# Reading mutations at a minibinder interface

The target was an oxidoreductase from Campylobacter.

Target sequence: MRLGELYSVVAAALATNFNGILGVSSFMRIKKTNAWITQTKSDANIKGNELYAKFIKDESSAALCDDFVILKAKFEASYYFSSAKDDLSQFYKAINFMPKMGEVDSISNQLILIANILKKEATKESMQLLAAFSLSFFLPYAEQLAKELEQNASSNFYKSMGYFLEDFCLVLKTIIGKA

Starting minibinder: MSDKLIQLLKYLVKSDISPEEKRKILKEFFKEHNGDDDDEDEEAIDFLSNLLPNPNRADAFFEVYEEF

Every structure and every effect on binding described here came from a computer model's assessment of the interface, and none was measured.

## Around the target's N-terminus

Round 1 tried Met1→Ile in the binder, and predicted binding was essentially unchanged. The methionine had rested against target Met1 and Leu6. Isoleucine kept the Leu6 contact, leaned on target Glu5 and hydrogen-bonded to it through its own backbone. This looked like an even trade, and the starting design remained the incumbent.

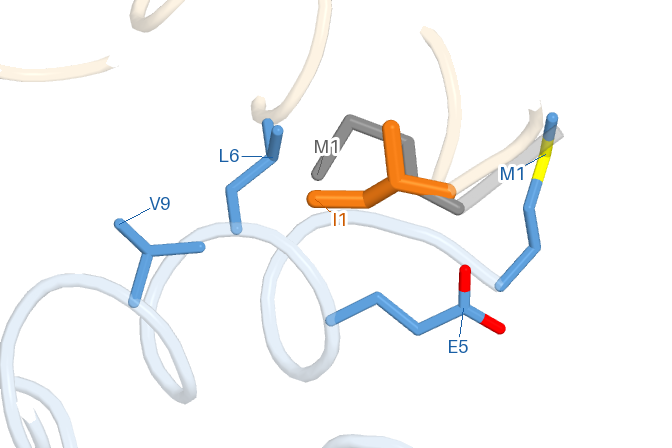
Met1→Ile beside target Met1, Glu5, Leu6 and Val9, with the old side chain in gray, the new one in orange and target residues in blue. In every panel, a dashed line is a polar contact in that particular model; the text goes by what most predictions agree on, which may be fewer bonds.

In round 2, Phe30→Ile came out ahead in the prediction and became the incumbent. The phenylalanine, in helix 2, had lain against target Met1, which isoleucine only grazed. The gains appeared elsewhere: binder Ala44 met target Met1, binder Glu40 met target Leu3, and the backbone of binder Met1 bonded to target Glu5, although binder Val64 left target Ala12. Removing the ring may have let neighboring residues settle closer to the target.

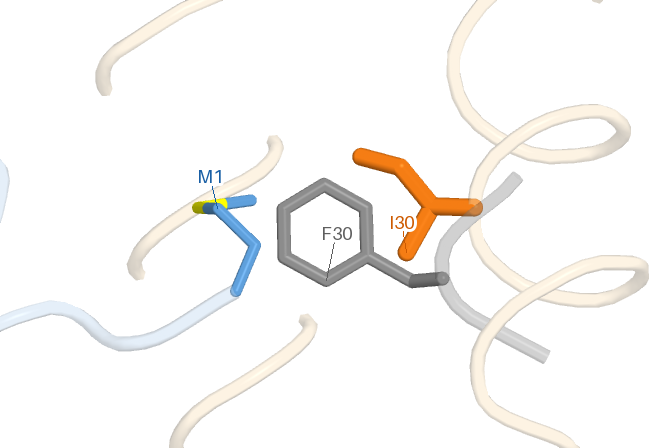
Phe30→Ile next to target Met1.

## Helices 3 and 4 against the target's first helix and the Ile37 loop

Round 3 combined Met1→Ala/Val64→Ile, and the predicted effect was negative. Alanine at the binder's tip gave up the contacts with target Met1 and Glu5, while Ile64 in helix 4 touched target Val9 and Ala13 just as valine had. Hydrogen bonds from binder Glu40 and Asn56 to the target also disappeared, despite new contacts elsewhere. Neither mutation could be blamed alone.

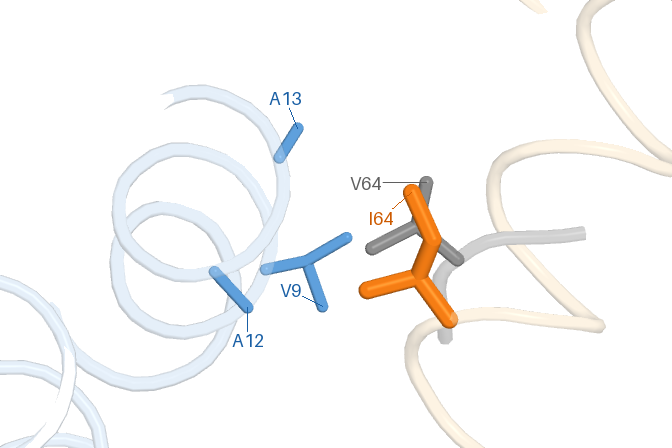
Val64→Ile with target Val9, Ala12 and Ala13.

Ala60→Leu, in round 4, was expected to reduce affinity. This helix 4 alanine lay at the very edge of contact with target Thr33, Ala35 and Ile37. Leucine pressed against Thr33 and Ile37, but binder Asn56 shifted its hydrogen bond from target Asn34 to the backbone of target Lys32. The extra bulk may have disturbed an already close fit.

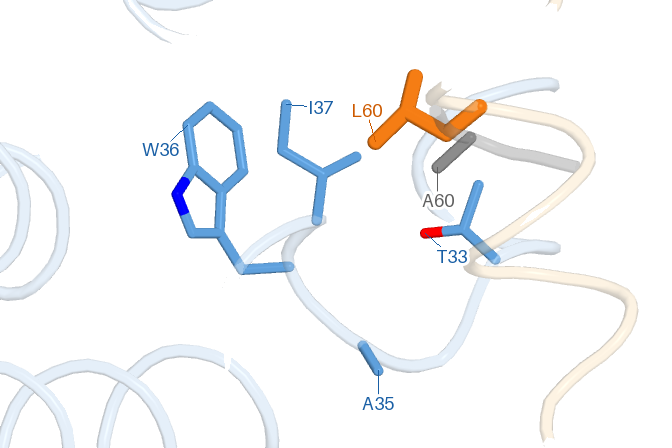
Ala60→Leu facing target Thr33, Ala35, Trp36 and Ile37.

Round 5 introduced Phe61→Ser, which was predicted to be strongly deleterious. From helix 4, the ring had covered Leu6 and Val9 on the target's first helix. With serine, the binder could not be placed reliably. A small polar side chain presumably could not bury that hydrophobic patch.

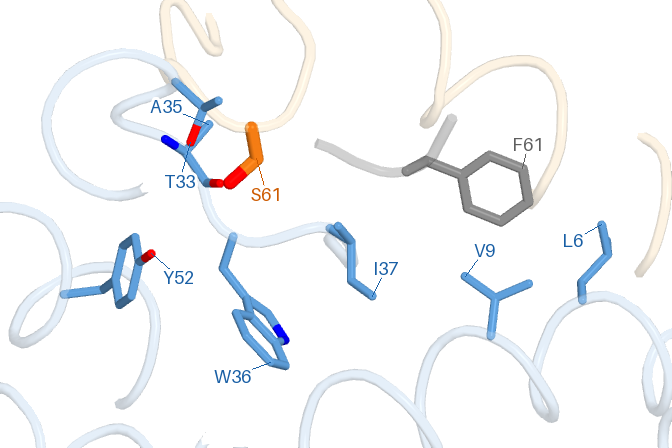
Phe61→Ser, laid onto the earlier design's pose, among target residues including Leu6, Val9 and Ile37.

With Arg57→Met in round 6, predicted binding was greatly reduced. The arginine, also in helix 4, had stretched along target Ile37 and Gln39, hydrogen-bonding to Gln39 and to the backbone of target Trp36. Methionine retained only the Ile37 contact. Its side chain is long and flexible but cannot donate hydrogen bonds, which this target loop appeared to need.

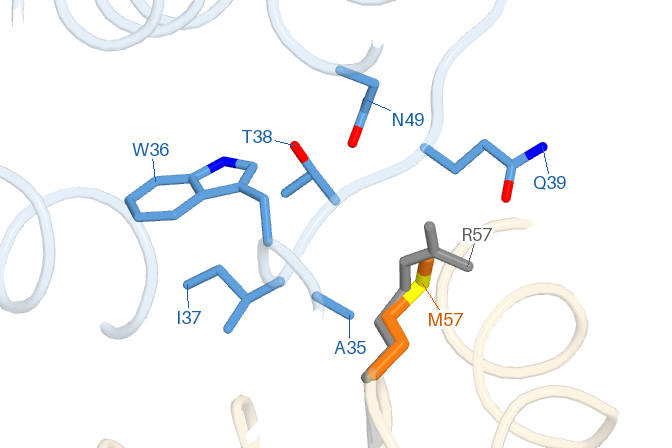
Arg57→Met along target residues Ala35 to Gln39 and Asn49.

Round 7 tested Phe47→Tyr in helix 3, and it came out far behind in the prediction. Phenylalanine had nestled among target Leu6, Tyr7, Val10 and Thr38, whereas the variant gave no trustworthy bound arrangement. Tyrosine adds only a hydroxyl, so this largely nonpolar pocket probably lacked either room or a polar partner for it.

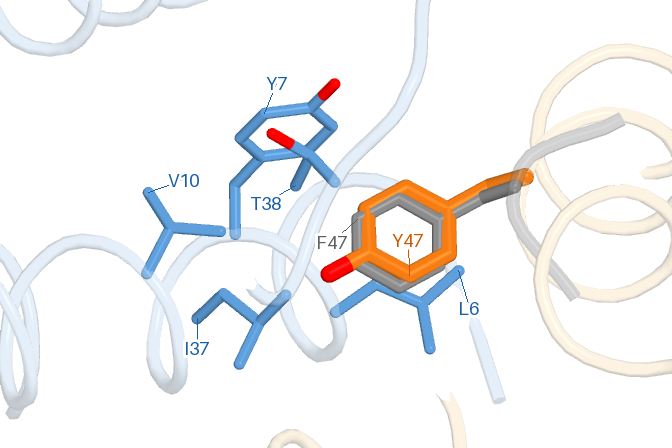
Phe47→Tyr amid target Leu6, Tyr7, Val10, Ile37 and Thr38.

For Asn56→Leu in round 8, the predicted effect was strongly negative. Near the start of helix 4, asparagine had touched target Thr33 and hydrogen-bonded to target Asn34; leucine merely rested on Asn34. Binder Glu40 also lost its packing with target Leu3, as did binder Phe61 with target Leu6. A bulky hydrophobic group at this polar edge may have shifted the binder as a whole.

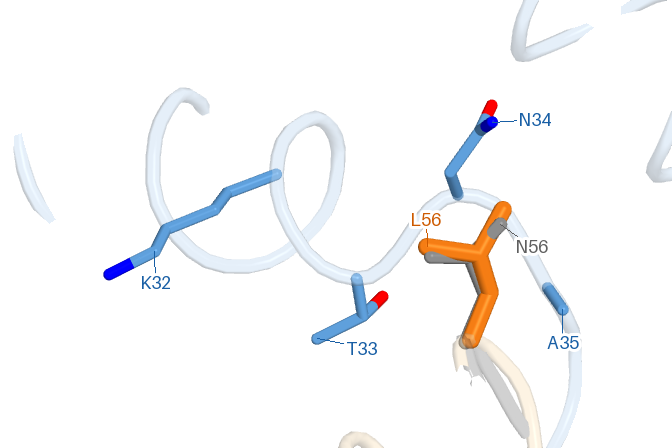
Asn56→Leu near target Lys32, Thr33, Asn34 and Ala35.

Round 9 paired Glu40→Trp/Phe47→Trp in helix 3 and was expected to reduce affinity sharply. Trp40 touched target Met1, Arg2 and Leu6 but lacked glutamate's hydrogen bond to the backbone of target Leu3. Trp47 reached target Ile37 and bonded to target Tyr7, while losing target Val10. The larger rings may have fitted poorly despite their new contacts, though their separate effects were unknown.

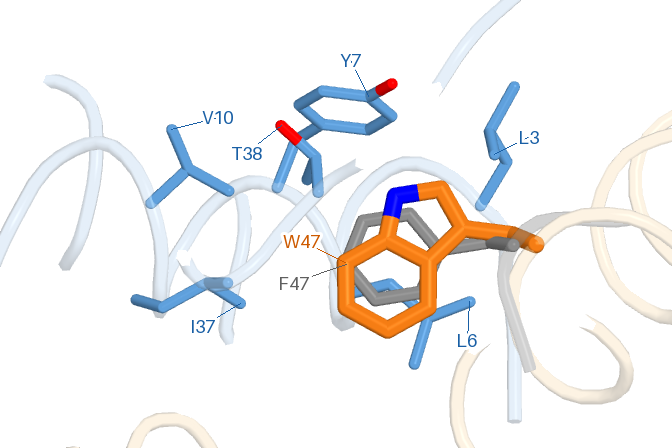
Phe47→Trp with target Leu3, Leu6, Tyr7, Val10, Ile37 and Thr38.

Arg57→Thr, in round 10, was predicted to be highly deleterious. No dependable complex emerged, so there were no new contacts to inspect. Threonine can form hydrogen bonds, but it was probably too short to reach target Trp36 and Gln39 as arginine had.

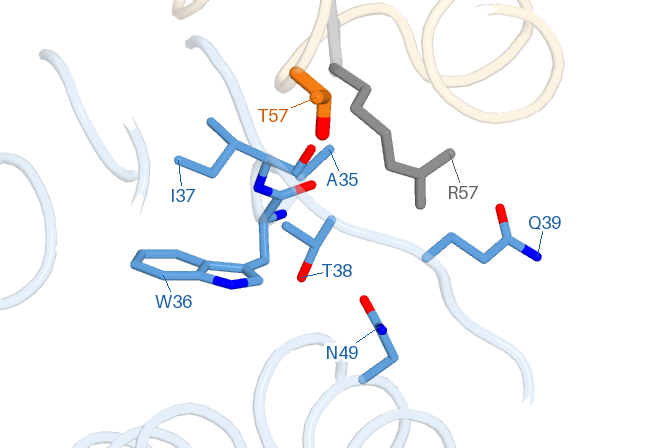
Arg57→Thr, superimposed on the earlier design's pose, with target Ala35 to Gln39 and Asn49.

In round 11, Met1→Arg/Tyr65→Gly left predicted binding much reduced. Arg1 abandoned target Met1 and Glu5 and only brushed target Glu121. In helix 4, Gly65 scarcely reached target Val9, which tyrosine had covered. Glycine also tends to destabilize the interior of a helix, so lost packing, a weaker helix or the displaced tip could each have contributed.

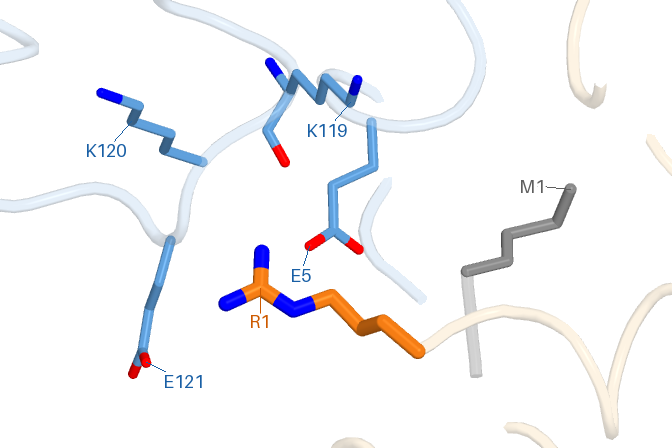
Met1→Arg, with the old binder laid onto the new pose, near target Glu5, Lys119, Lys120 and Glu121.

Round 12 brought Glu40→Gln/Arg57→Lys, which came out behind in the prediction. Gln40 kept only faint contact with target Arg2 and Leu3 and lost the bond to the Leu3 backbone. Lys57 still bonded to the backbone of target Trp36 and added bonds to the target's Thr38 backbone and Asn49, but lost the one to target Gln39. The setback was milder than with methionine or threonine, suggesting that a long, positively charged donor could partly replace arginine, although the paired mutation clouded the comparison.

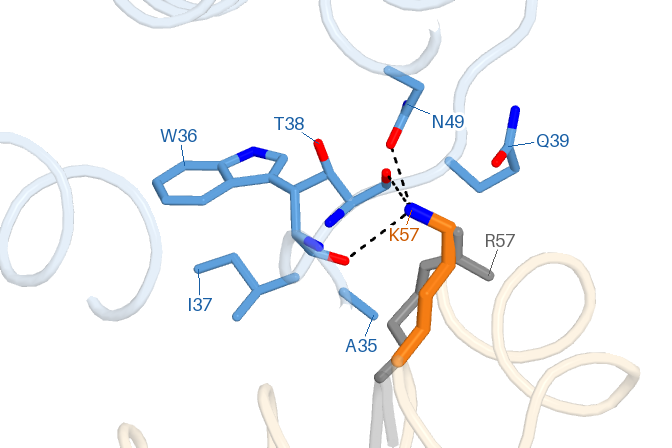
Arg57→Lys beside target residues including Trp36, Thr38, Gln39 and Asn49.

The mutation in round 13, Arg57→Tyr, had a large negative predicted effect. The binder's position on the target became uncertain. A rigid ring bearing a hydroxyl seemed a poor substitute for the flexible, charged side chain that had bonded to target Trp36 and Gln39.

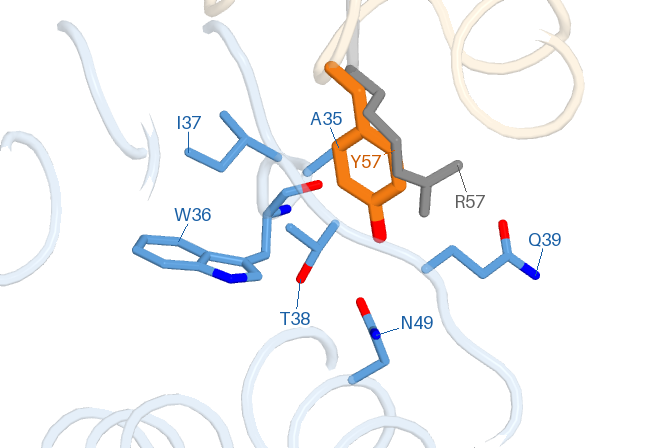
Arg57→Tyr, placed on the earlier design's pose, with target Ala35 to Gln39 and Asn49.

Round 14 tried Ala60→Gly, and predicted binding was reduced. Like alanine, glycine only skimmed target Thr33 and Ile37. Elsewhere, despite some gains, binder Ala44, Asn56 and Phe61 lost their respective contacts with target Met1, Asn34 and Leu6. Together with the leucine result, this suggested that alanine was small enough to fit while still supporting the helix.

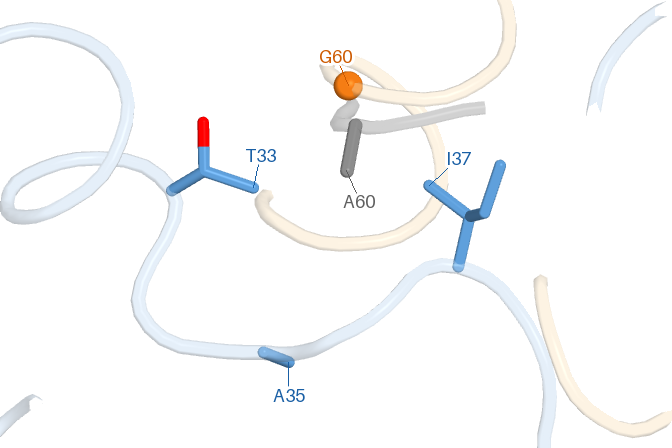
Ala60→Gly opposite target Thr33, Ala35 and Ile37.

## The two ends of helix 4

In round 15, Asn56→Gly/Phe68→Leu was expected to enhance affinity, and both mutations joined Ile30 in the new incumbent. Gly56 gave up the bond to target Asn34 and made only glancing contact with target Thr33 and Ala35. At the binder's C-terminus, Leu68 kept target Ala12 and Lys119, including a bond from its own backbone to Lys119, and exchanged target Ala115 for Ser8 and Val9. Binder Phe61 also gained target Ile37.

Leucine may have fitted the target's first helix more snugly, or glycine may have eased the fit near target Thr33; the pair did not separate these possibilities. The bond to target Asn34 was dispensable here, hinting that the trouble with Asn56→Leu had been its hydrophobic bulk.

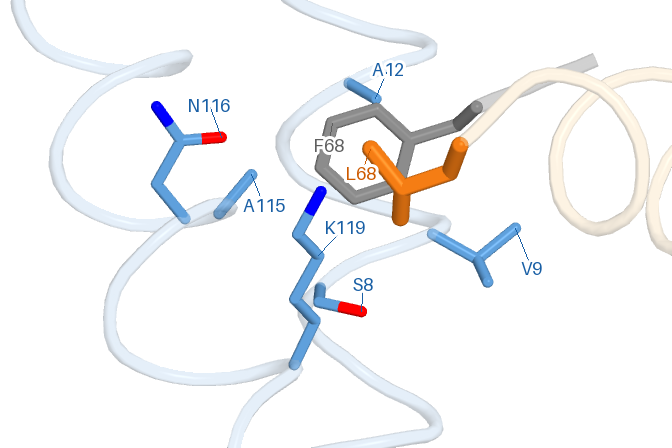
Phe68→Leu with target Ser8, Val9, Ala12, Ala115, Asn116 and Lys119.

## Along the target's first helix

Phe47→Val, in round 16, came out far behind the new incumbent in the prediction. Valine still touched target Leu6 and Thr38 but fell short of target Tyr7, Val10 and Ile37. The salt bridge from binder Glu43 to target Lys178 went too, as did the bond from binder Glu40 to the target's Leu3 backbone. Hydrophobicity alone was apparently not enough without the size and shape to fill the pocket.

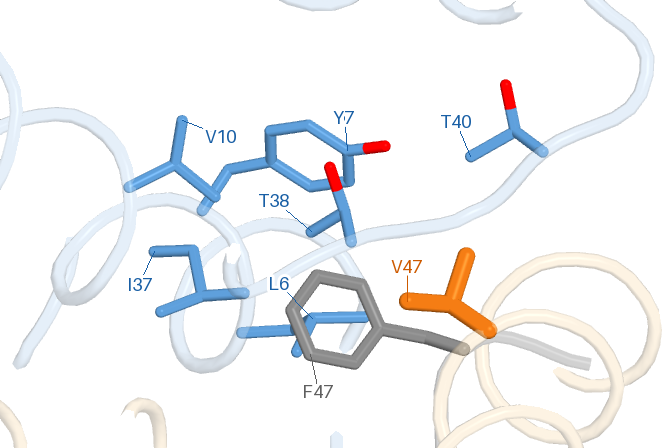
Phe47→Val among target Leu6, Tyr7, Val10, Ile37, Thr38 and Thr40.

Round 17 combined Met1→Ile/Asp37→Gly and was predicted to be deleterious. Ile1 lay against target Met1, Glu5 and Leu6 but lost the backbone bond to Glu5. Binder position 37, in a loop, had no lasting target contact before or after. The contacts offered no clear explanation. The neutral result for Met1→Ile alone cast suspicion on glycine, but that test had used a different incumbent.

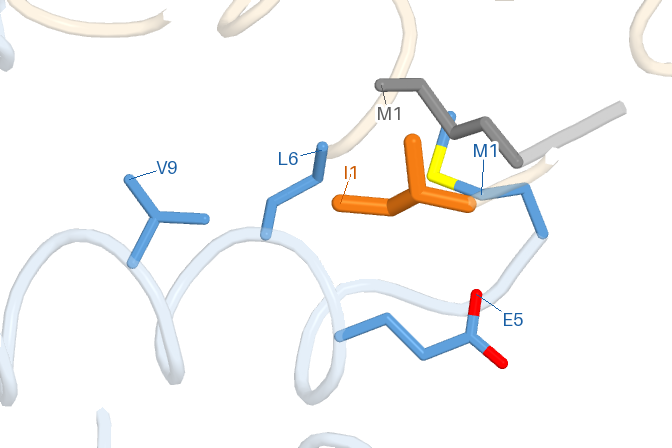
Met1→Ile alongside target Met1, Glu5, Leu6 and Val9.

For Ile30→Leu/Val64→Thr in round 18, the predicted effect was negative. In this incumbent Ile30 sat against target Met1, which Leu30 hardly reached, and binder Leu48 lost its contact with that methionine too. Thr64 kept target Val9 and Ala12 and added Ala13, but brought a hydroxyl to a nonpolar surface. Either looser packing or the added polarity could have been responsible.

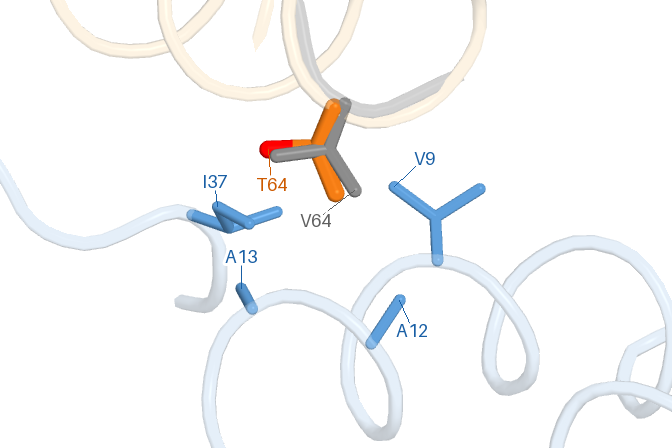
Val64→Thr facing target Val9, Ala12, Ala13 and Ile37.

## The whole interface

The best design carried Phe30→Ile/Asn56→Gly/Phe68→Leu. Its predicted binding was greatly improved over the start, and its interface was modelled with confidence.

Final minibinder: MSDKLIQLLKYLVKSDISPEEKRKILKEFIKEHNGDDDDEDEEAIDFLSNLLPNPGRADAFFEVYEEL

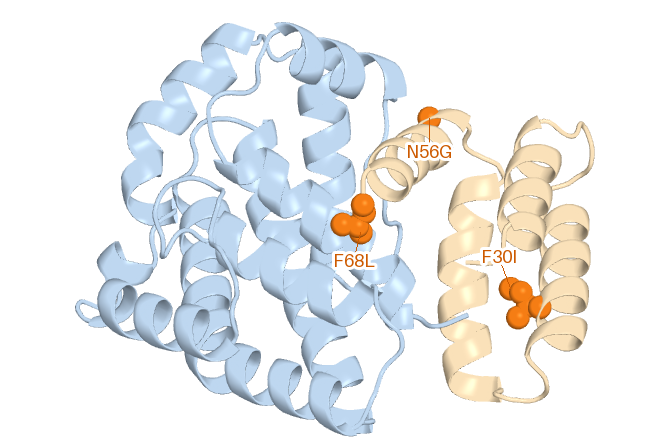
The final complex, with the target in pale blue, the binder in pale orange and the side chains that differ from the start as orange spheres.

The predictions favored an interface carried by binder Phe47, Phe61 and Arg57. The phenylalanines covered the hydrophobic surface formed by target Leu6, Tyr7, Val9, Val10 and Ile37, while arginine supplied a long, charged hydrogen-bond donor for the target's Trp36 backbone and Gln39. Beside this core, binder Glu40 bonded to the backbone of target Leu3 and binder Glu43 paired with target Lys178, though neither was tested alone.

Around the edges, the predictions favored modest binder side chains: isoleucine at 30, alanine at 60, and glycine at 56 together with leucine at 68. They argued against shrinking either core phenylalanine, adding a hydroxyl at 47, replacing Arg57, putting leucine at 56 or 60, or putting glycine at 60. Extra bulk and new contacts were not enough to improve predicted binding; the favored designs kept the core intact and trimmed the side chains around it.